How does a binder grip a surface where oily and polar groups sit side by side? This site, on an archaeal Roadblock/LAMTOR2 domain-containing protein, places isoleucines and alanines beside serines, threonines and a charged arginine. A partner must cover the former without leaving the latter short of water or hydrogen bonds.

The target sequence: MEATCMPRKKKTVQNLAAVTEPLTVETSTNDLRARLDEIKAYDSVIGYILRNSTSAAIDLKDPTKIIDYAILSSSALDASQKMSELFNLGDVKDIIVEGKDVKVLSLTVDENKISVFMEKNADCGKILKKLRVA

The starting binder, a nanobody: QVQLVESGGGLVQAGDSLRLSCAASGRTGLILELGWFRQAPGKERERVASIVNIGGGTDYADSVKGRFTISRDNAKRTLYLQMNTLKPEDTAVYYCAARDFDLNDYWGQGTQVTVSS

Folding the sequences together gives this model.
Amino acid sequence: MEATCMPRKKKTVQNLAAVTEPLTVETSTNDLRARLDEIKAYDSVIGYILRNSTSAAIDLKDPTKIIDYAILSSSALDASQKMSELFNLGDVKDIIVEGKDVKVLSLTVDENKISVFMEKNADCGKILKKLRVA
Amino acid sequence: QVQLVESGGGLVQAGDSLRLSCAASGRTGLILELGWFRQAPGKERERVASIVNIGGGTDYADSVKGRFTISRDNAKRTLYLQMNTLKPEDTAVYYCAARDFDLNDYWGQGTQVTVSS
Repeated sequence: MEATCMPRKKKTVQNLAAVTEPLTVETSTNDLRARLDEIKAYDSVIGYILRNSTSAAIDLKDPTKIIDYAILSSSALDASQKMSELFNLGDVKDIIVEGKDVKVLSLTVDENKISVFMEKNADCGKILKKLRVA
Repeated sequence: QVQLVESGGGLVQAGDSLRLSCAASGRTGLILELGWFRQAPGKERERVASIVNIGGGTDYADSVKGRFTISRDNAKRTLYLQMNTLKPEDTAVYYCAARDFDLNDYWGQGTQVTVSS
């Protein structure tokens, strides 16, 4: 199939009622969601995506960026898996991608795929420590 | 795995309205974006309208702005395309499509819309 299913995202007007609402997440992961909500309160954090095999939650301040950030999150996770396969690295613990305005930290905790979006100068170590506390 | 089934196509006259429906089943909680595409004979498939599953942001092809409206009913897991003021150039097979968070694409089998002059 030559064309993609969905167009590249263009700026669009959003429904006001749904702008800040995350997707429903069915979880035994209430503790992980709570940690992400604490992390979101950090000044440098823009938002997060949390997903597992059945559901996803997104909490981003700018809803016009949802598609772009979802693509960034999925691409980072896919790249880390491909690099692990190519170089026989085993399970990749996390991946950090830094662009001109935004940094994304992506990792898997149990069966949950997480991406945290932040300003470039944010402290990824602090965020990782918060997410990996057992 | 997401399954999509379109309905509501048919033969109508120019100026008429038609509403397409798309029933979604399977792992619909992981859908990132939904949309309608169409393909006329001898032409490439083109995007008609799309909607972001969270937030409800919409986007439309220039050729259908003001005439078509995309919407969804999450309780029914159904995507709609309201097509008003139909023109012969709207004649095509219309496909429902979904993209999940892993960027996998899912397609329905399509429904024919024919607009006679």

Every structure and change in binding here is computed, not measured. Numbering runs sequentially along each chain, without an antibody scheme. Edits are always to the binder, whose binding loops are CDR1, CDR2 and CDR3. Each candidate is compared with the parent sequence, the best design so far.

Gly35→Phe in CDR1 and Gly57→Ala in CDR2 replace glycines that graze target Met6 and Thr12, respectively. Does this candidate retain less predicted affinity than the parent sequence?

Result: No, about the same, and neither edit is kept. Phe35 rests on target Met6 and Ala57 still grazes Thr12. Binder Glu33 and Arg47 lose contact with target Met6 and Pro7, perhaps cancelling the gain.

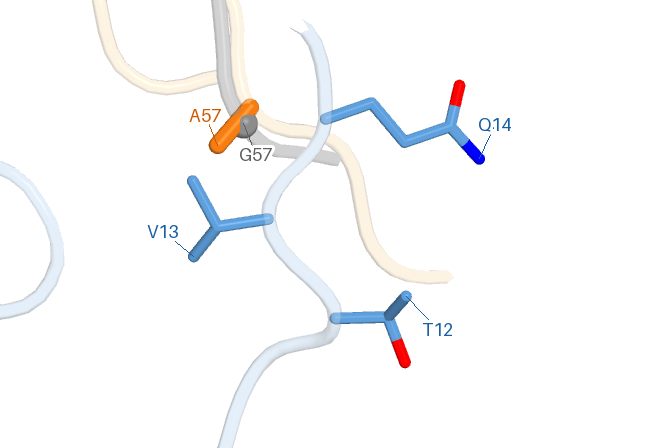
Gly57→Ala is shown with the old residue gray, the new one orange, and target Thr12, Val13 and Gln14 blue. In every panel, a dashed line is a polar contact in that particular model; the description keeps to bonds found in a majority of the models.

Leu32 in CDR1 lies against target Ile67 and Ala70, while Asp105 in CDR3 skims target Thr4 and Cys5. After Leu32→Glu and Asp105→Ile, does the nanobody bind more or less avidly?

Result: Far less avidly, the prediction says, and the parent sequence stays. No reliable bound arrangement emerges. Putting a charge against a nonpolar helix face is a likely cost, though Ile105 may contribute.

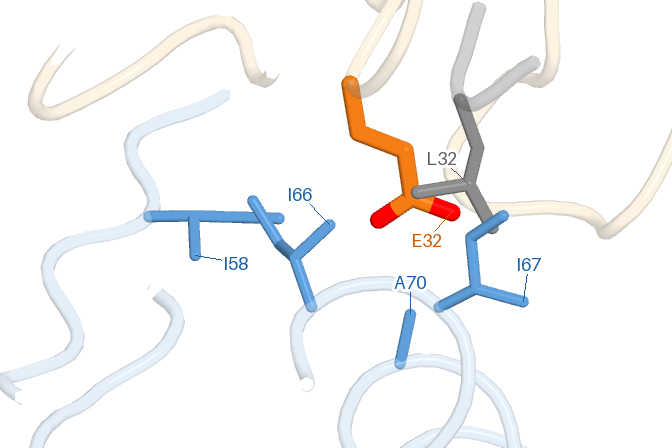
Leu32→Glu is shown with target Ile58, Ile66, Ile67 and Ala70.

Binder Gly35 grazes target Met6, binder Asn53 has no steady partner, and Leu103 in CDR3 contacts target Ile71 and Ser74. Are Gly35→His, Asn53→Phe and Leu103→Phe together affinity-enhancing, affinity-reducing or affinity-neutral?

Result: Strongly affinity-reducing, as modelled, and all are dropped. The binder cannot be placed with confidence. A rigid ring at 103 might crowd the target helix, but no edit is isolated.

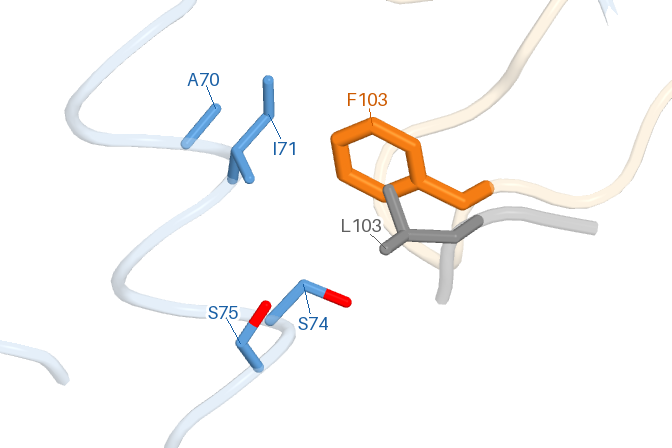
Leu103→Phe is shown with target Ala70, Ile71 and Ser74.

Glu33 in CDR1 touches target Met6 and Ile67, and Ile54 in CDR2 touches target Ile58. Do Glu33→Gln and Ile54→Phe favour binding or disfavour it?

Result: They favour it in the prediction, and both enter the parent sequence. The binder shifts, Gln33 keeps target Ile67, and Phe54 reaches target Val19, Glu21, Ala56 and Ile58. Broader coverage by the ring could help, as could removing a charge beside an isoleucine.

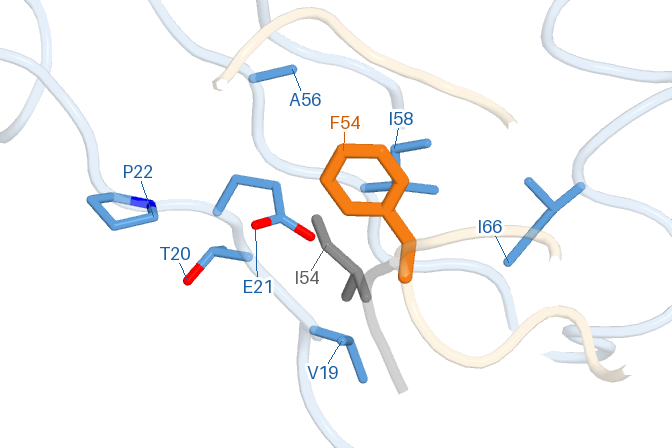
Ile54→Phe is shown with target Val19, Glu21, Ala56 and Ile58.

Binder Gly57 now makes no lasting contact. Does the Gly57→Pro candidate retain less affinity than the parent sequence?

Result: No, it is predicted to hold more, and the edit is kept. Pro57 settles on target Thr64, although binder Leu103 loses target Ile71. Proline supplies a small nonpolar surface and may stiffen this glycine-rich loop.

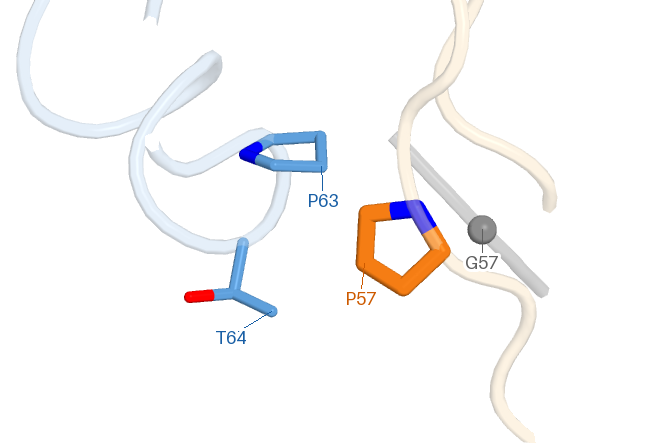
Gly57→Pro is shown with target Pro63 and Thr64.

Leu30 in CDR1 covers target Ser53, Thr54 and Ser55. Phe101 in CDR3 touches target Arg51, Ala56, Ile58 and Ala70, with a backbone hydrogen bond to Ser74. After Leu30→Gln and Phe101→Asp, is binding more or less avid?

Result: Much less avid, by computation, so neither is kept. There is no trustworthy complex to inspect. Both edits make nonpolar contact residues polar, which probably sacrifices packing.

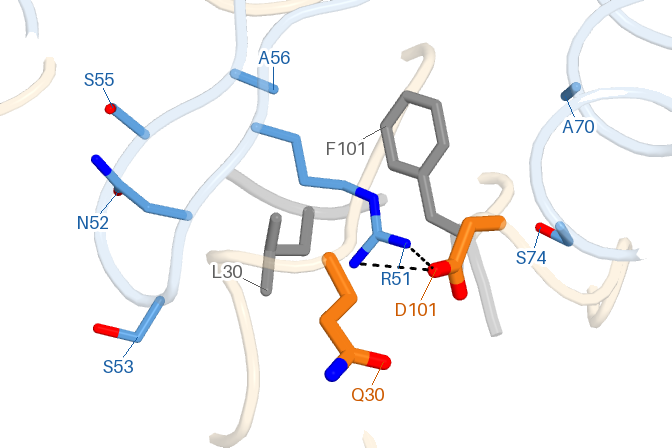
Phe101→Asp and Leu30→Gln are shown with target Arg51, Ser53, Ala56 and Ala70.

Gly56 in CDR2 brushes target Pro63 and Ile66. How would you categorise Gly56→Ile: affinity-enhancing, affinity-reducing or affinity-neutral?

Result: Sharply affinity-reducing in the prediction, so glycine stays. The binder moves, leaving Ile56 just touching target Gln14. Contacts form with target Met6 and Pro7, but binder Val52 and Pro57 lose target Ile66 and Thr64. The loop may need glycine's small size or unusual backbone angles.

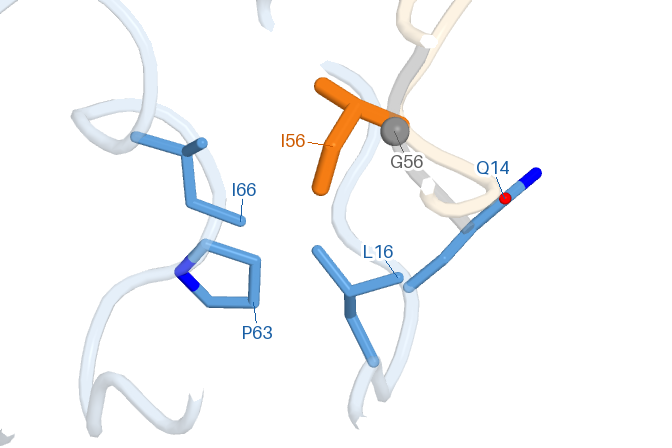
Gly56→Ile is shown with target Gln14, Pro63 and Ile66, the old binder laid onto the new pose.

Binder Gln33 rests on target Ile67, and Gly55 in CDR2 skims target Pro63 and Ile66. Do Gln33→Gly and Gly55→Asn favour binding or disfavour it?

Result: They heavily disfavour predicted binding and are discarded. Gly33 has no stable contact and Asn55 only grazes target Pro63, although binder Leu103 regains target Ile71. Lost packing at 33 or loop strain at 55 could be responsible.

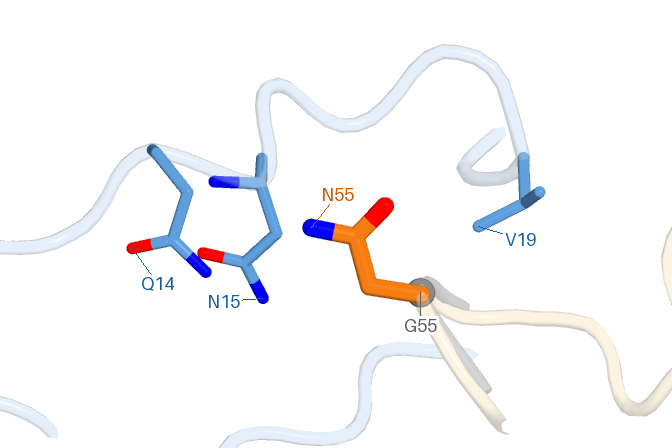
Gly55→Asn is shown with target Gln14, Asn15 and Val19.

Binder Leu32 and Gln33 share target Ile67, and the leucine also meets Ala70. With Leu32→Phe and Gln33→Asp, does the candidate retain less affinity than the parent sequence?

Result: No, computed affinity is about the same, and the parent sequence stands. Both positions keep their partners in a shifted pose, and binder Leu103 gains target Ile71 and Ser74. The helix face apparently accepts a larger nonpolar group.

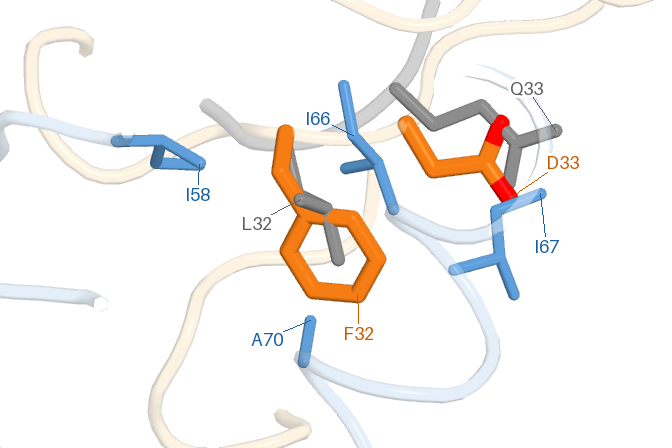
Leu32→Phe and Gln33→Asp are shown with target Ile58, Ile67 and Ala70.

In CDR1, Gly29 brushes target Thr54 through Ala56, and Leu30 covers target Ser53 through Ser55. Binder Asn53 grazes target Ile66. After Gly29→Pro, Leu30→Tyr and Asn53→Met, does the nanobody bind more or less avidly?

Result: Less avidly, as modelled, and none is kept. In a shifted pose, Tyr30 hydrogen-bonds to the target Thr54 backbone, Met53 still grazes target Ile66, and binder Leu103 gains packing. However, Pro29 loses contact and binder Phe101 leaves target Ala70, which may outweigh the gains.

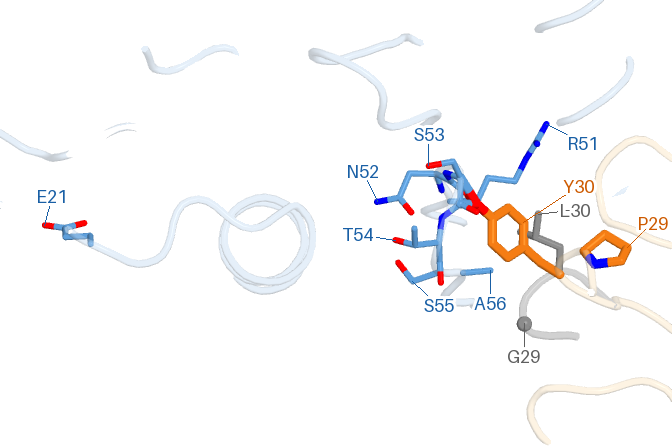
Leu30→Tyr and Gly29→Pro are shown with target Thr54, Ser55 and Ala56.

Binder Leu32 meets target Ile67 and Ala70. Binder Phe54 and Phe101 share target Ala56 and Ile58, with Phe101 also reaching target Arg51, Ala70 and Ser74. Are Leu32→Tyr, Phe54→His and Phe101→Met affinity-enhancing, affinity-reducing or affinity-neutral?

Result: Affinity-reducing, by prediction, and all are dropped. The pose changes, with Tyr32 keeping its partners. Met101 contacts target Ile49, Arg51 and Ala70 and makes backbone hydrogen bonds to Arg51 and Ser74, while His54 holds only target Ile58. Thinner nonpolar coverage of that strand is one plausible cause.

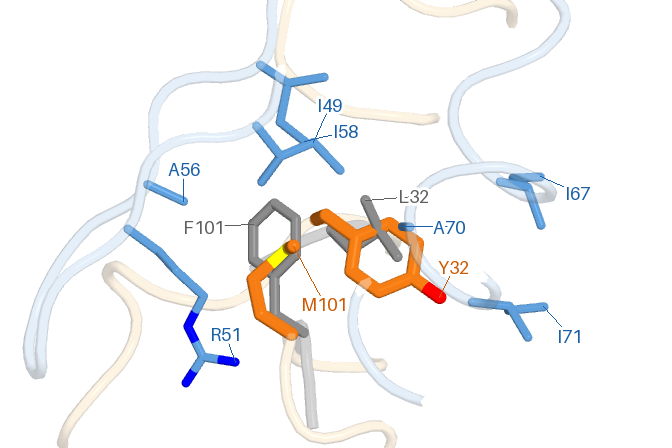
Phe101→Met and Leu32→Tyr are shown with target Ile49, Arg51, Ile67 and Ala70.

Arg27 in CDR1 hydrogen-bonds to the target Ser53 backbone. In CDR3, Phe101 spans target Arg51, Ala56, Ile58 and Ala70, while Asn104 has no steady partner. Do Arg27→Ile, Phe101→Leu and Asn104→Arg favour binding or disfavour it?

Result: They favour modelled binding, and all join the parent sequence. As the binder resettles, Ile27 meets target Thr54, Leu101 keeps target Arg51 and the bond to Ser74, and Arg104 remains unpartnered. Binder Leu30 gains target Arg51 and binder Leu103 gains target Ile71 and Ser74, though binder Pro57 leaves target Thr64. Redistributed packing may explain the gain, but no single edit can claim it.

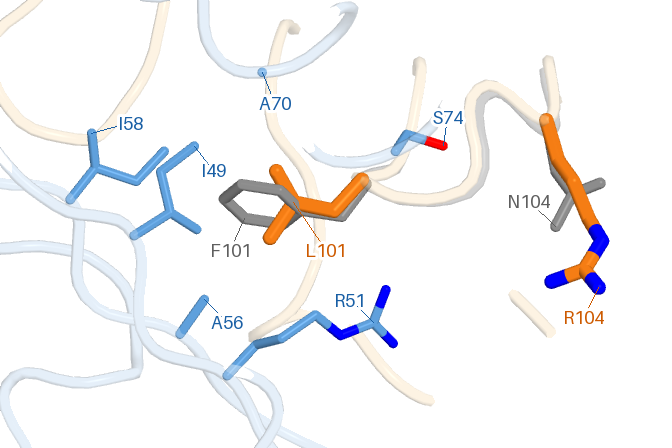
Phe101→Leu and Asn104→Arg are shown with target Arg51, Ala70 and Ser74.

Binder Ile27 rests on target Thr54, and binder Gly56 brushes target Pro63 and Ile66. With Ile27→Val and Gly56→Ser, does the candidate retain less affinity than the parent sequence?

Result: Yes, far less is predicted, and both edits are discarded. The binder shifts, with Val27 still on target Thr54 and Ser56 out of steady contact. Given the earlier Gly56→Ile result, losing glycine is the likelier cause.

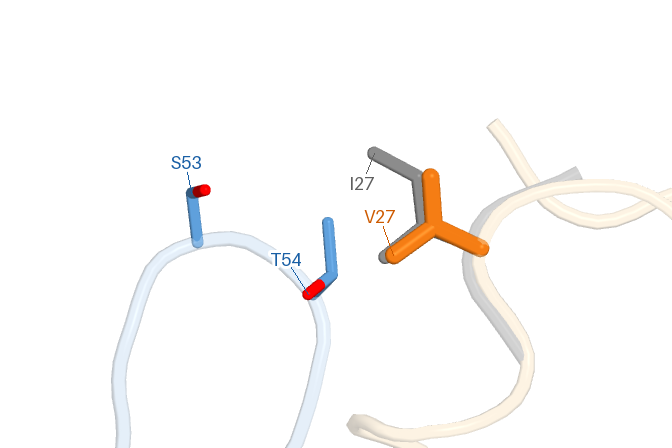
Ile27→Val is shown with target Ser53 and Thr54.

Binder Gly29 now shares a backbone-to-backbone hydrogen bond with target Ala56, and Asp102 in CDR3 forms a salt bridge with target Arg51. After Gly29→Met and Asp102→Glu, is binding more or less avid?

Result: Less avid in the computation, so the parent sequence stays. Glu102 bridges both target Arg51 and Lys113, but the pose shifts and Met29 lacks the backbone bond. Binder Ile27 and Leu30 also lose target Thr54 and Arg51. A side chain at 29 may prevent CDR1 from approaching closely.

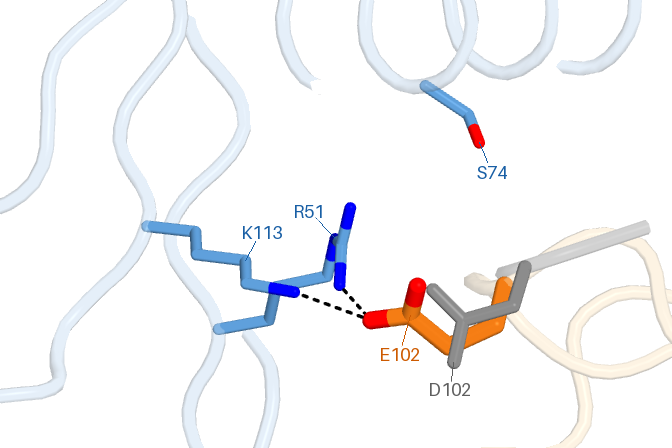
Asp102→Glu is shown with target Arg51, Ser74 and Lys113.

Binder Leu32 lies against target Ile67 and Ala70, and binder Gly55 skims target Pro63 and Ile66. Are Leu32→Asn and Gly55→Met affinity-enhancing, affinity-reducing or affinity-neutral?

Result: Severely affinity-reducing, as predicted, and neither is kept. No dependable pose remains to explain why. Polarity at 32 and bulk at 55 are both plausible costs.

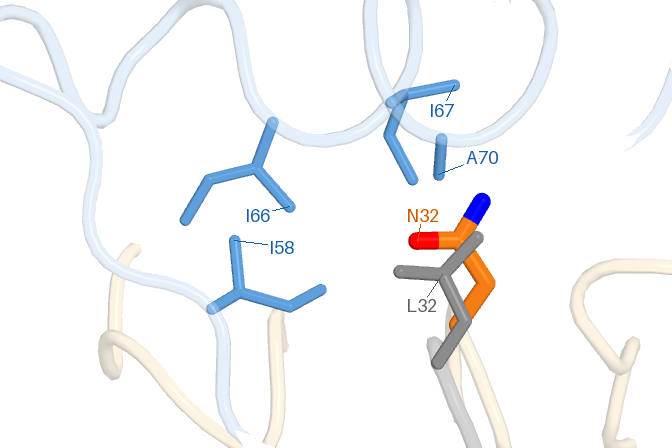
Leu32→Asn is shown with target Ile67 and Ala70, the candidate laid onto the earlier design's pose.

The best design overall carries Arg27→Ile, Glu33→Gln, Ile54→Phe, Gly57→Pro, Phe101→Leu and Asn104→Arg. It is predicted to bind far better than the start, with a confidently modelled interface.

Its sequence: QVQLVESGGGLVQAGDSLRLSCAASGITGLILQLGWFRQAPGKERERVASIVNFGGPTDYADSVKGRFTISRDNAKRTLYLQMNTLKPEDTAVYYCAARDLDLRDYWGQGTQVTVSS

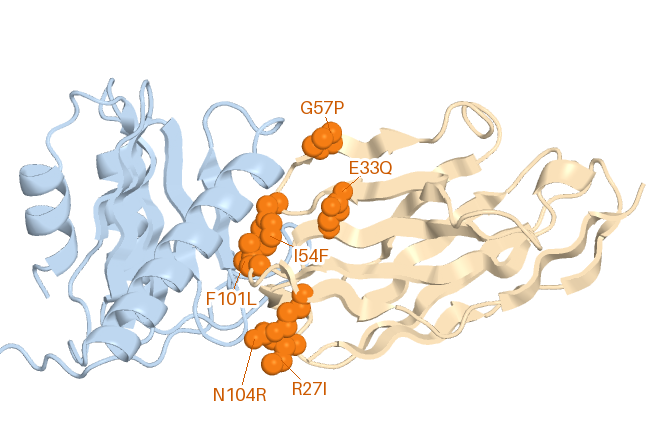
The final complex shows the target in pale blue and the binder in pale orange, with side chains changed from the start as orange spheres.

What does this target want? The predictions favour nonpolar side chains along its helix: binder Leu32 on target Ile67 and Ala70, binder Val52 on target Ile66 and Ile67, and binder Leu103 on target Ile71 and Ser74. Neutral binder Gln33 also meets target Ile67, and phenylalanine appears tolerable at 32. Nearby, aromatic binder Phe54 covers target Ala56 and Ile58, while aliphatic binder Ile27 and Leu30 lie on the loop around target Thr54. Target Arg51 takes nonpolar packing from binder Leu101 and a negative charge from binder Asp102.

The predictions also favour proline at binder position 57 and glycine at 56, both tested alone, and probably glycine at 29 and 55. They argue against small polar or acidic residues at 32 and 101, though that evidence comes from combined edits, and against gaining a hydrogen bond or salt bridge at the expense of a close-fitting loop.